# Nanobody substitutions against ribosomal protein uL29

The target is large ribosomal subunit protein uL29: MTVLHVQEIRDMTPAEREAELDDLKTELLNARAVQAAGGAPENPGRIKELRKAIARIKTIQGEEGDLQENE

The starting nanobody, numbered sequentially along the chain: QVQLQESGGGLVQAGGSLTLSCAVSGLTDSNNVLGWFRQAPGKEREFVAAIVTGDGNTYYTDSVKGRFTISRDNAKNTVFLQMNSLKPEDTAVYYCAADTVDVSDSSGYFEDYWYWGQGTQVTVSS

Modelled complex:
């Protein structure tokens, strides 16, 4: 799993950040569903990386003003 | 406030069918895991089925594959569990559950957390 660097996220448009966020959320939710179903967890480091990437995108969305209500 | 309301439980004879429904409200994001767990007397709560609403992927525990089907109605934010070919070992309290990562950046959305309904009893008699 590739960790998104802050500058890569800042270089995105608001639409690109929202799309990337949705992709990461979907991946995280699938991993949690597999875990709930009794499957072996995906790489535990992967889940942690996904949570960090989501947090970084949401922080930058706030800094850049992507979502008016989040200001 | 996330709220989950189950319905459709009851008494049914072995080989019969039931449909459970769960109305979900209060979710701020349309991308979630919605699903069902059950707890039989004297047993731990176990996973039954889930759907990831972002891509539509479904998951089932092995003991219900081919007999149970999870589905949802996007317009009503309602999830269903169609239970066919019911067996006495399916007797349990069934809980609707939701898992989401998008609460808000200030609310601790990094918690490993499921929201739960109050449960509905399904009893399968032989």
């Amino acid at each position: 799993m590739t960790v998104l660097h802050v500058q890569e996220i800042r270089d995105m448009t608001p639409a690109e950040r929202e799309a990337e966020l949705d992709d990461l959320k979907t991946e995280l939710l699938n991993a949690r569903a597999v875990q709930a179903a009794g499957g072996a967890p995906e790489n535990p480091g992967r889940i942690k990386e996904l949570r960090k990437a989501i947090a970084r995108i949401k922080t930058i969305q706030g800094e850049e003003g992507d979502l008016q209500e989040n200001e | 406030q996330v709220q989950l309301q189950e319905s459709g439980g009851g008494l049914v004879q072995a080989g019969g069918s039931l449909t459970l429904s769960c109305a979900v409200s209060g979710l701020t994001d349309s991308n979630n895991v919605l699903g069902w767990f059950r707890q039989a007397p004297g047993k731990e709560r176990e996973f039954v089925a889930a759907i990831v609403t972002g891509d539509g992927n479904t998951y089932y525990t092995d003991s219900v594959k081919g007999r149970f089907t999870i589905s949802r109605d996007n317009a009503k934010n309602t999830v269903f569990l169609q239970m066919n070919s019911l067996k006495p070992e399916d007797t349990a309290v069934y809980y609707c559950a939701a898992d989401t990562v998008d609460v808000s950046d200030s609310s601790g959305y990094f918690e490993d957390y499921w929201y739960w309904g109050q449960g509905t009893q399904v009893t399968v008699s032989s």

All structures and binding changes here are computational predictions, not measurements.

## CDR2 and CDR3

Trial 1: swapped into the starting design, D55->Y impairs predicted binding. The binder's D55 rests against target T26 and hydrogen-bonds to target N30, while tyrosine yields no reliable pose. A bulky ring may be a poor fit where a short polar group sits.

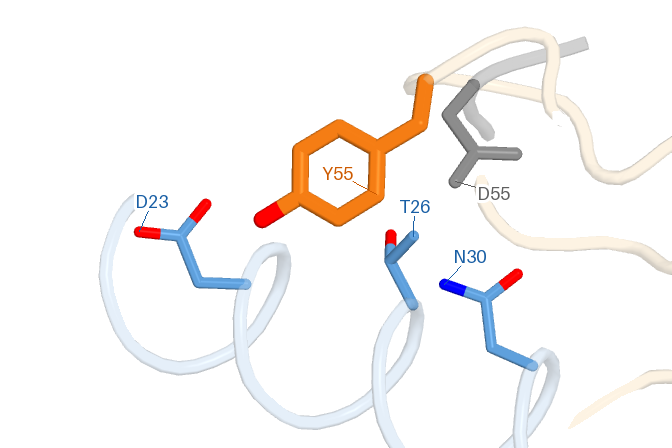
D55->Y near target D23, T26 and N30, with the old side chain gray, the new one orange and target residues blue. Throughout, dashed lines are the polar contacts of just the one model drawn; the description keeps to bonds found in a majority of the models.

Trial 2: for the F110->P variant, predicted binding strength shrinks sharply. F110, in CDR3, only grazes target A55, yet the proline variant cannot be placed with confidence. So slight a contact hardly explains the loss; proline's constrained backbone may distort the loop.

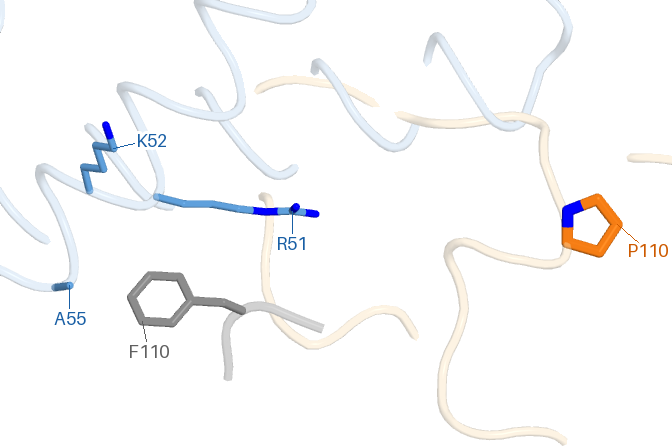
F110->P laid onto the earlier design's pose, near target R51, K52 and A55.

Trial 3: the D99->Y variant is a keeper, predicted to bind better. D99 in CDR3 forms a salt bridge with target R32. Tyrosine gives that up, but hydrogen-bonds to R32 and lies against both it and target L29. Arginine has a long hydrocarbon stem and a flat head, so covering it and the nearby leucine plausibly outweighs the charge pair.

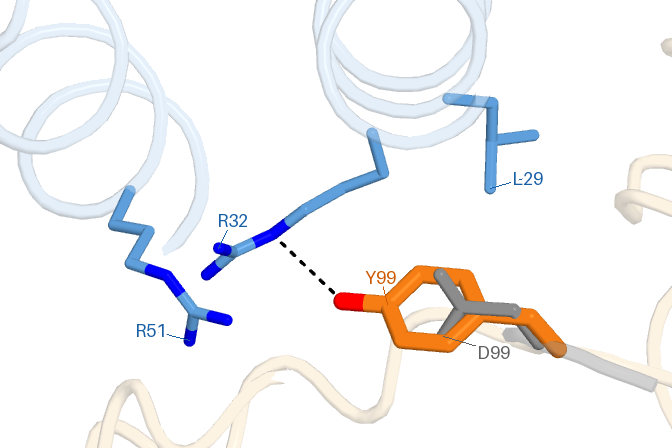
D99->Y with target L29, R32 and R51.

## CDR1 position 33

Trial 4: swapped into the best design so far, V33->I boosts predicted binding and is carried forward with Y99. Valine reaches only target L29, whereas isoleucine also meets R32 and A33. The extra carbon seems to fill space along the helix, even though binder V101 loses touch with target K25.

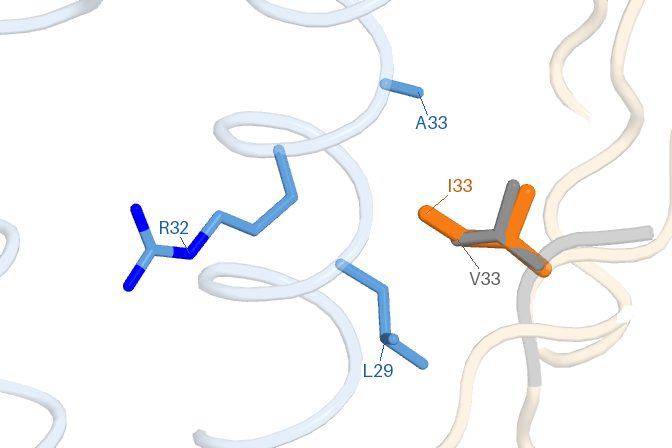
V33->I with target L29, R32 and A33.

Trial 5: for the I33->F variant, modelled binding strength drops steeply. Phenylalanine keeps target A33 but loses L29 and R32. Binder N31 also leaves L29, while gaining a backbone hydrogen bond with target K25. The rigid ring is probably too large or the wrong shape here.

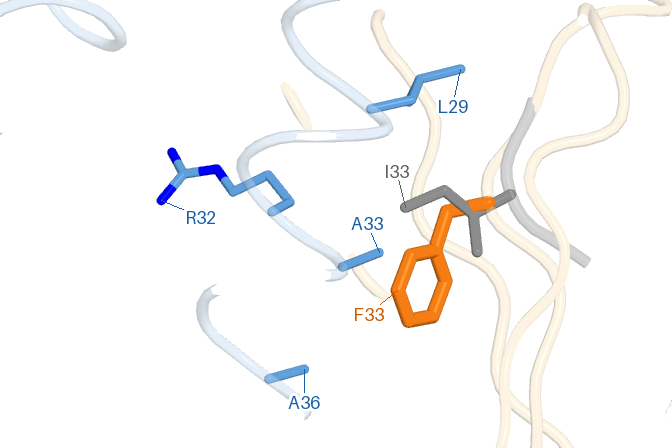
I33->F with target L29, R32, A33 and A36.

Trial 6: the I33->A variant is a drop, predicted to bind worse. Alanine only brushes target L29 and no longer reaches R32 or A33, and binder N31 again leaves L29. New contacts from binder Y59 to target N30 and binder F110 to target L28 apparently do not make up for the gap.

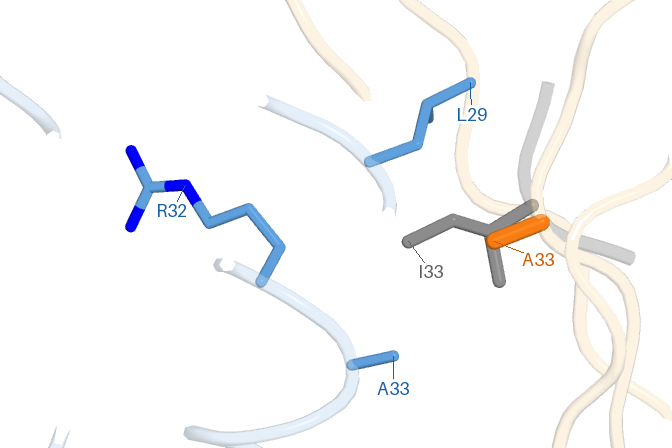
I33->A with target L29, R32 and A33.

## CDR2 position 59 and the start of CDR3

Trial 7: swapped into the best design so far, Y59->N weakens predicted binding. Y59 hydrogen-bonds to target N30 and covers A33 and V34, while asparagine retains only A33. It is polar, but likely too short to do either job properly.

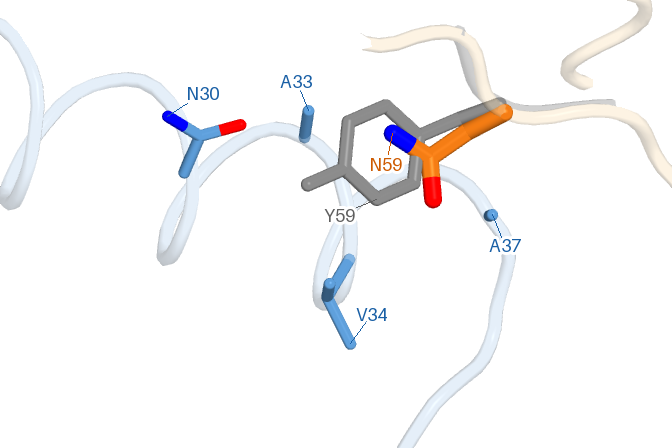
Y59->N with target N30, A33, V34 and A37.

Trial 8: for the V101->G variant, computed binding strength shrinks. Valine sits against target L28 and L29, and glycine just skims L28. Binder N31 also loses its hydrogen bond to target D22, and binder V103 its contact with target K58. Removing the side chain probably uncovers the leucines and loosens the loop.

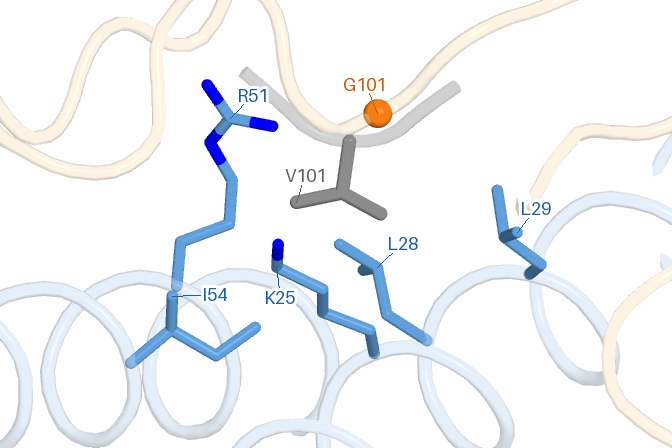
V101->G with target K25, L28, L29, R51 and I54.

Trial 9: the Y59->M variant is dropped, with weaker predicted binding. Methionine preserves the contacts with target A33 and V34, but not the hydrogen bond to N30. Elsewhere, binder W114 gains target A36 and binder V101 loses target L28. Both replacements for Y59 lack the N30 bond, which suggests that hydrophobic contact alone is not enough.

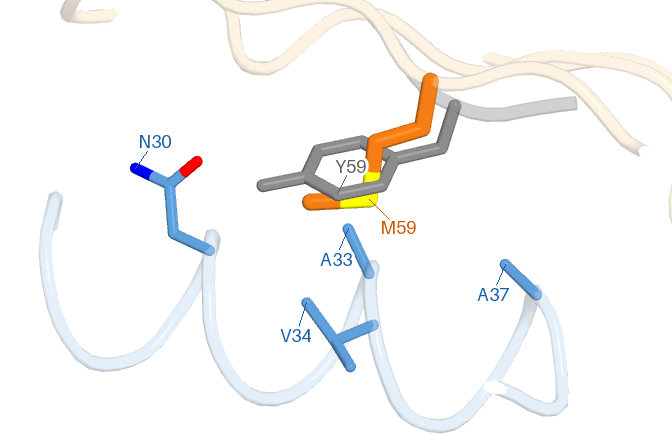
Y59->M with target N30, A33, V34 and A37.

Trial 10: in the best design so far, Y99->P severely impairs predicted binding. Tyrosine's contacts with target L29 and R32 vanish, proline finds no lasting partner, and the pose shifts. Binder N31, I33 and V101 lose contacts with target L29, R32 and L28, respectively. Binder D102, V103 and S104 pick up target K25, L29 and K58, but this seems a poor trade for the ring.

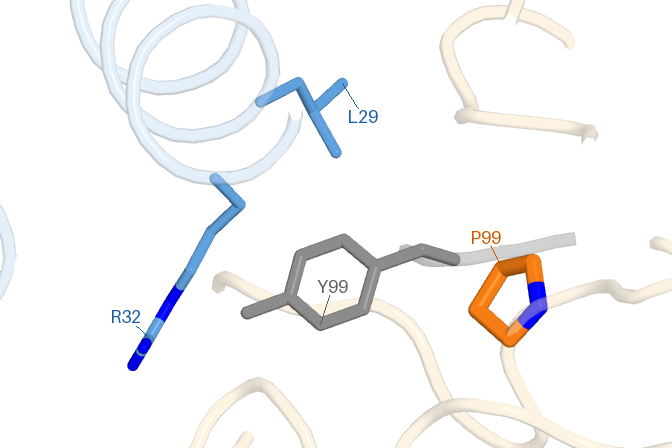
Y99->P with target L29 and R32.

## The far end of CDR3

Trial 11: for the D112->E variant, predicted binding strength grows, and the substitution joins I33 and Y99. D112 pairs with target R32 in the starting design but has no stable contact by this point. Glutamate forms salt bridges with both R32 and R51, presumably because it is one methylene longer. Binder V101 and F110 also gain target K25 and L28, while binder N31 loses target L29.

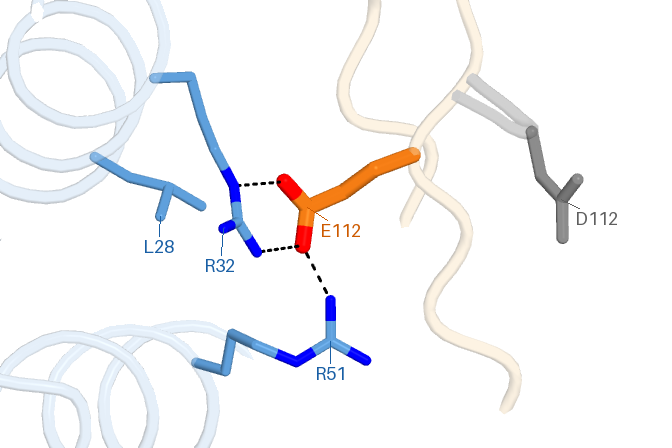
D112->E near target L28, R32 and R51, with the old binder laid onto the new pose.

Trial 12: the F110->V variant brings no real gain or loss in predicted binding, so F110 stays. The ring now lies against target L28, R51 and I54. Valine keeps R51 and I54, exchanges L28 for A55 and adds a backbone hydrogen bond with R51; binder V101 gains one with target K25. An aromatic ring appears to be optional here.

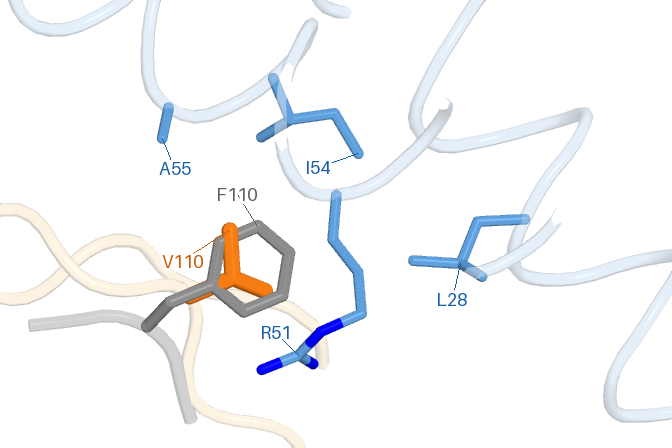
F110->V with target L28, R51, I54 and A55.

## CDR1 positions 30 and 32

Trial 13: swapped into the best design so far, S30->K leaves predicted binding about the same and is not kept. Neither serine nor lysine holds a contact with the target, so the added charge likely has nothing to act on. Binder N31 regains target L29, and binder V101 loses target K25.

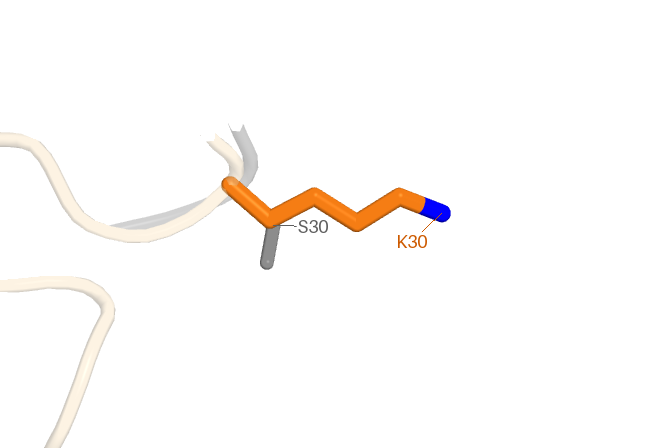
S30->K, with no target residue close enough to be drawn.

Trial 14: for the N32->W variant, expected binding strength falls a long way. Both side chains merely graze target L29, so the cause seems indirect. Binder D29 loses its salt bridge with target K25, binder N31 its hydrogen bond to the backbone of target D22, and binder I33 its contact with target R32. Tryptophan may push CDR1 out of place, at a cost unmet by new contacts from binder D102 to target K58 and binder V103 to target I54 and A55.

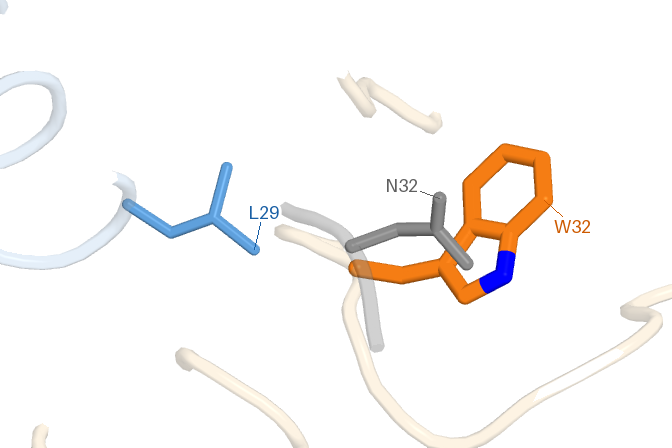
N32->W with target L29.

## The middle of CDR3

Trial 15: the V101->I variant is predicted to bind about as well, so valine stays. Isoleucine adds target L28 to valine's current partners, K25 and L29, while binder N31 and V103 gain target L29 and I54. The extra contacts bring no clear benefit, so valine may already supply enough hydrophobic bulk.

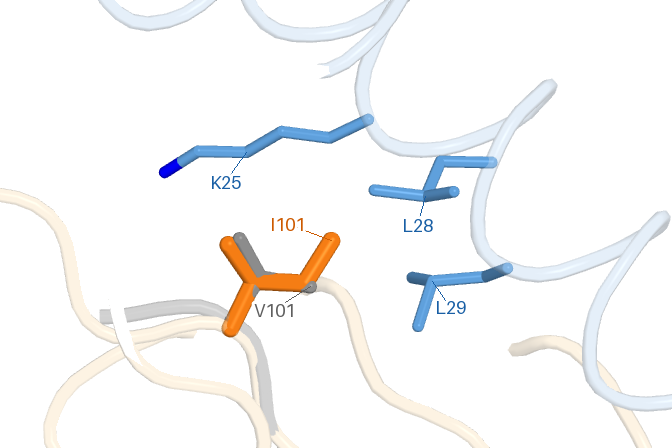
V101->I with target K25, L28 and L29.

Trial 16: swapped into the best design so far, D105->Q impairs modelled binding. Aspartate lies against target K58 and G62, whereas glutamine has only a backbone hydrogen bond with K58. Binder V101 and V103 gain backbone hydrogen bonds with target K25 and K58, but binder N31 loses its bond to the target D22 backbone. A short acidic group may suit the lysine's surroundings better, although no salt bridge is seen.

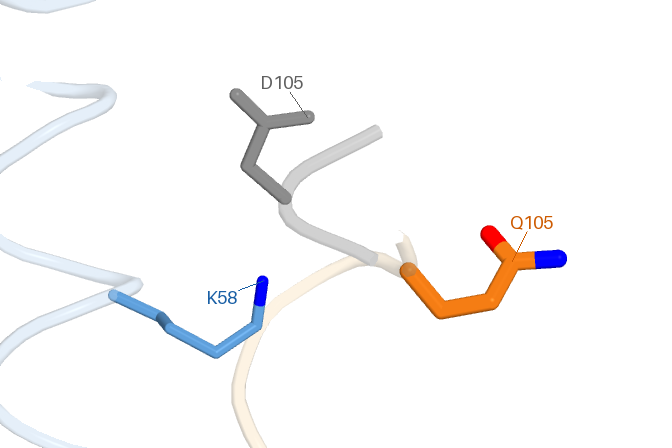
D105->Q near target K58, with the old binder laid onto the new pose.

## Positions 33 and 99, beside target L29 and R32

Trial 17: for the I33->V variant, predicted binding strength shrinks greatly. Valine keeps target L29 but gives up R32 and A33, and binder N31 gains L29 while losing its bond to the target D22 backbone. This reversal of trial 4 supports the idea that isoleucine's reach matters, including with E112 present.

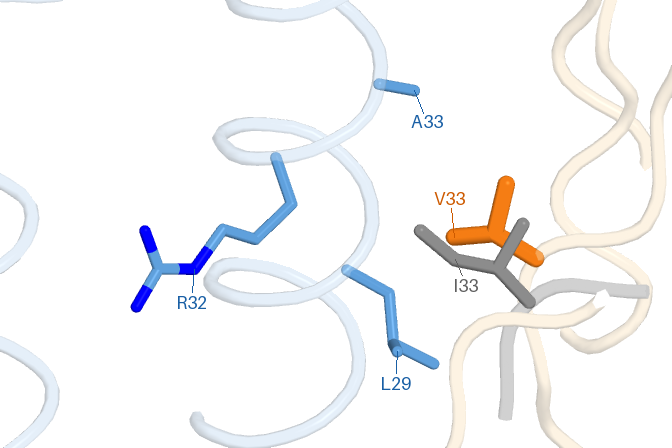
I33->V with target L29, R32 and A33.

Trial 18: the Y99->D variant is a drop, predicted to bind far worse. Aspartate restores the salt bridge with target R32 but loses tyrosine's packing against L29 and R32, though binder N31 regains L29. With binder E112 already pairing with R32, a second acid probably offers much less than the ring.

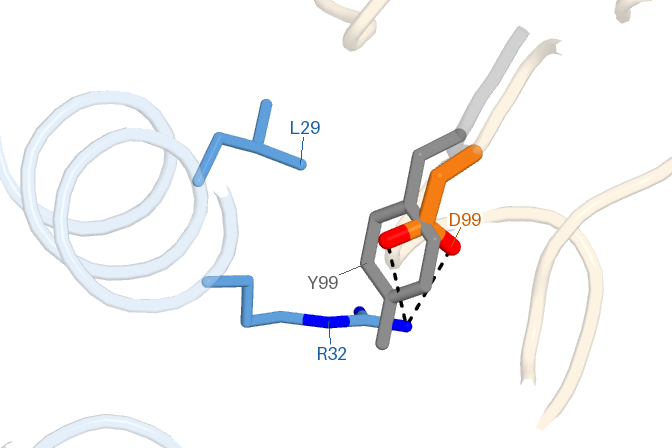
Y99->D with target L29 and R32.

## The whole interface

The best design overall carries V33->I, D99->Y and D112->E, has a confidently modelled interface, and is predicted to bind far better than the start: QVQLQESGGGLVQAGGSLTLSCAVSGLTDSNNILGWFRQAPGKEREFVAAIVTGDGNTYYTDSVKGRFTISRDNAKNTVFLQMNSLKPEDTAVYYCAAYTVDVSDSSGYFEEYWYWGQGTQVTVSS

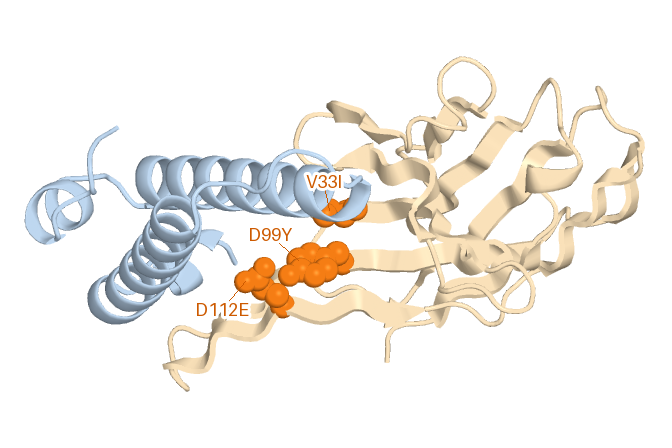
The final complex, with the target pale blue, the binder pale orange and the side chains that differ from the start as orange spheres.

The predictions favor close nonpolar packing around L29, R32 and A33 on the target's helical surface. On the binder, that means isoleucine at 33, where alanine and valine seem too small and phenylalanine too bulky, and tyrosine at 99 over aspartate or proline. Valine or isoleucine serves at 101, next to target K25 and L29, and phenylalanine or valine at 110, next to target R51 and I54.

Around that core, they favor polar groups of the right length: glutamate at 112 to reach target R32 and R51, tyrosine at 59 to bond with target N30 while covering A33 and V34, and aspartate at 55 and 105. Binder D29, N31, F47, V52, N57 and V103 also contact the target, but none is substituted, so their preferences remain open.

The changes to avoid, by these predictions, include proline at 99 or 110, glycine at 101, and large aromatics at 32, 33 or 55.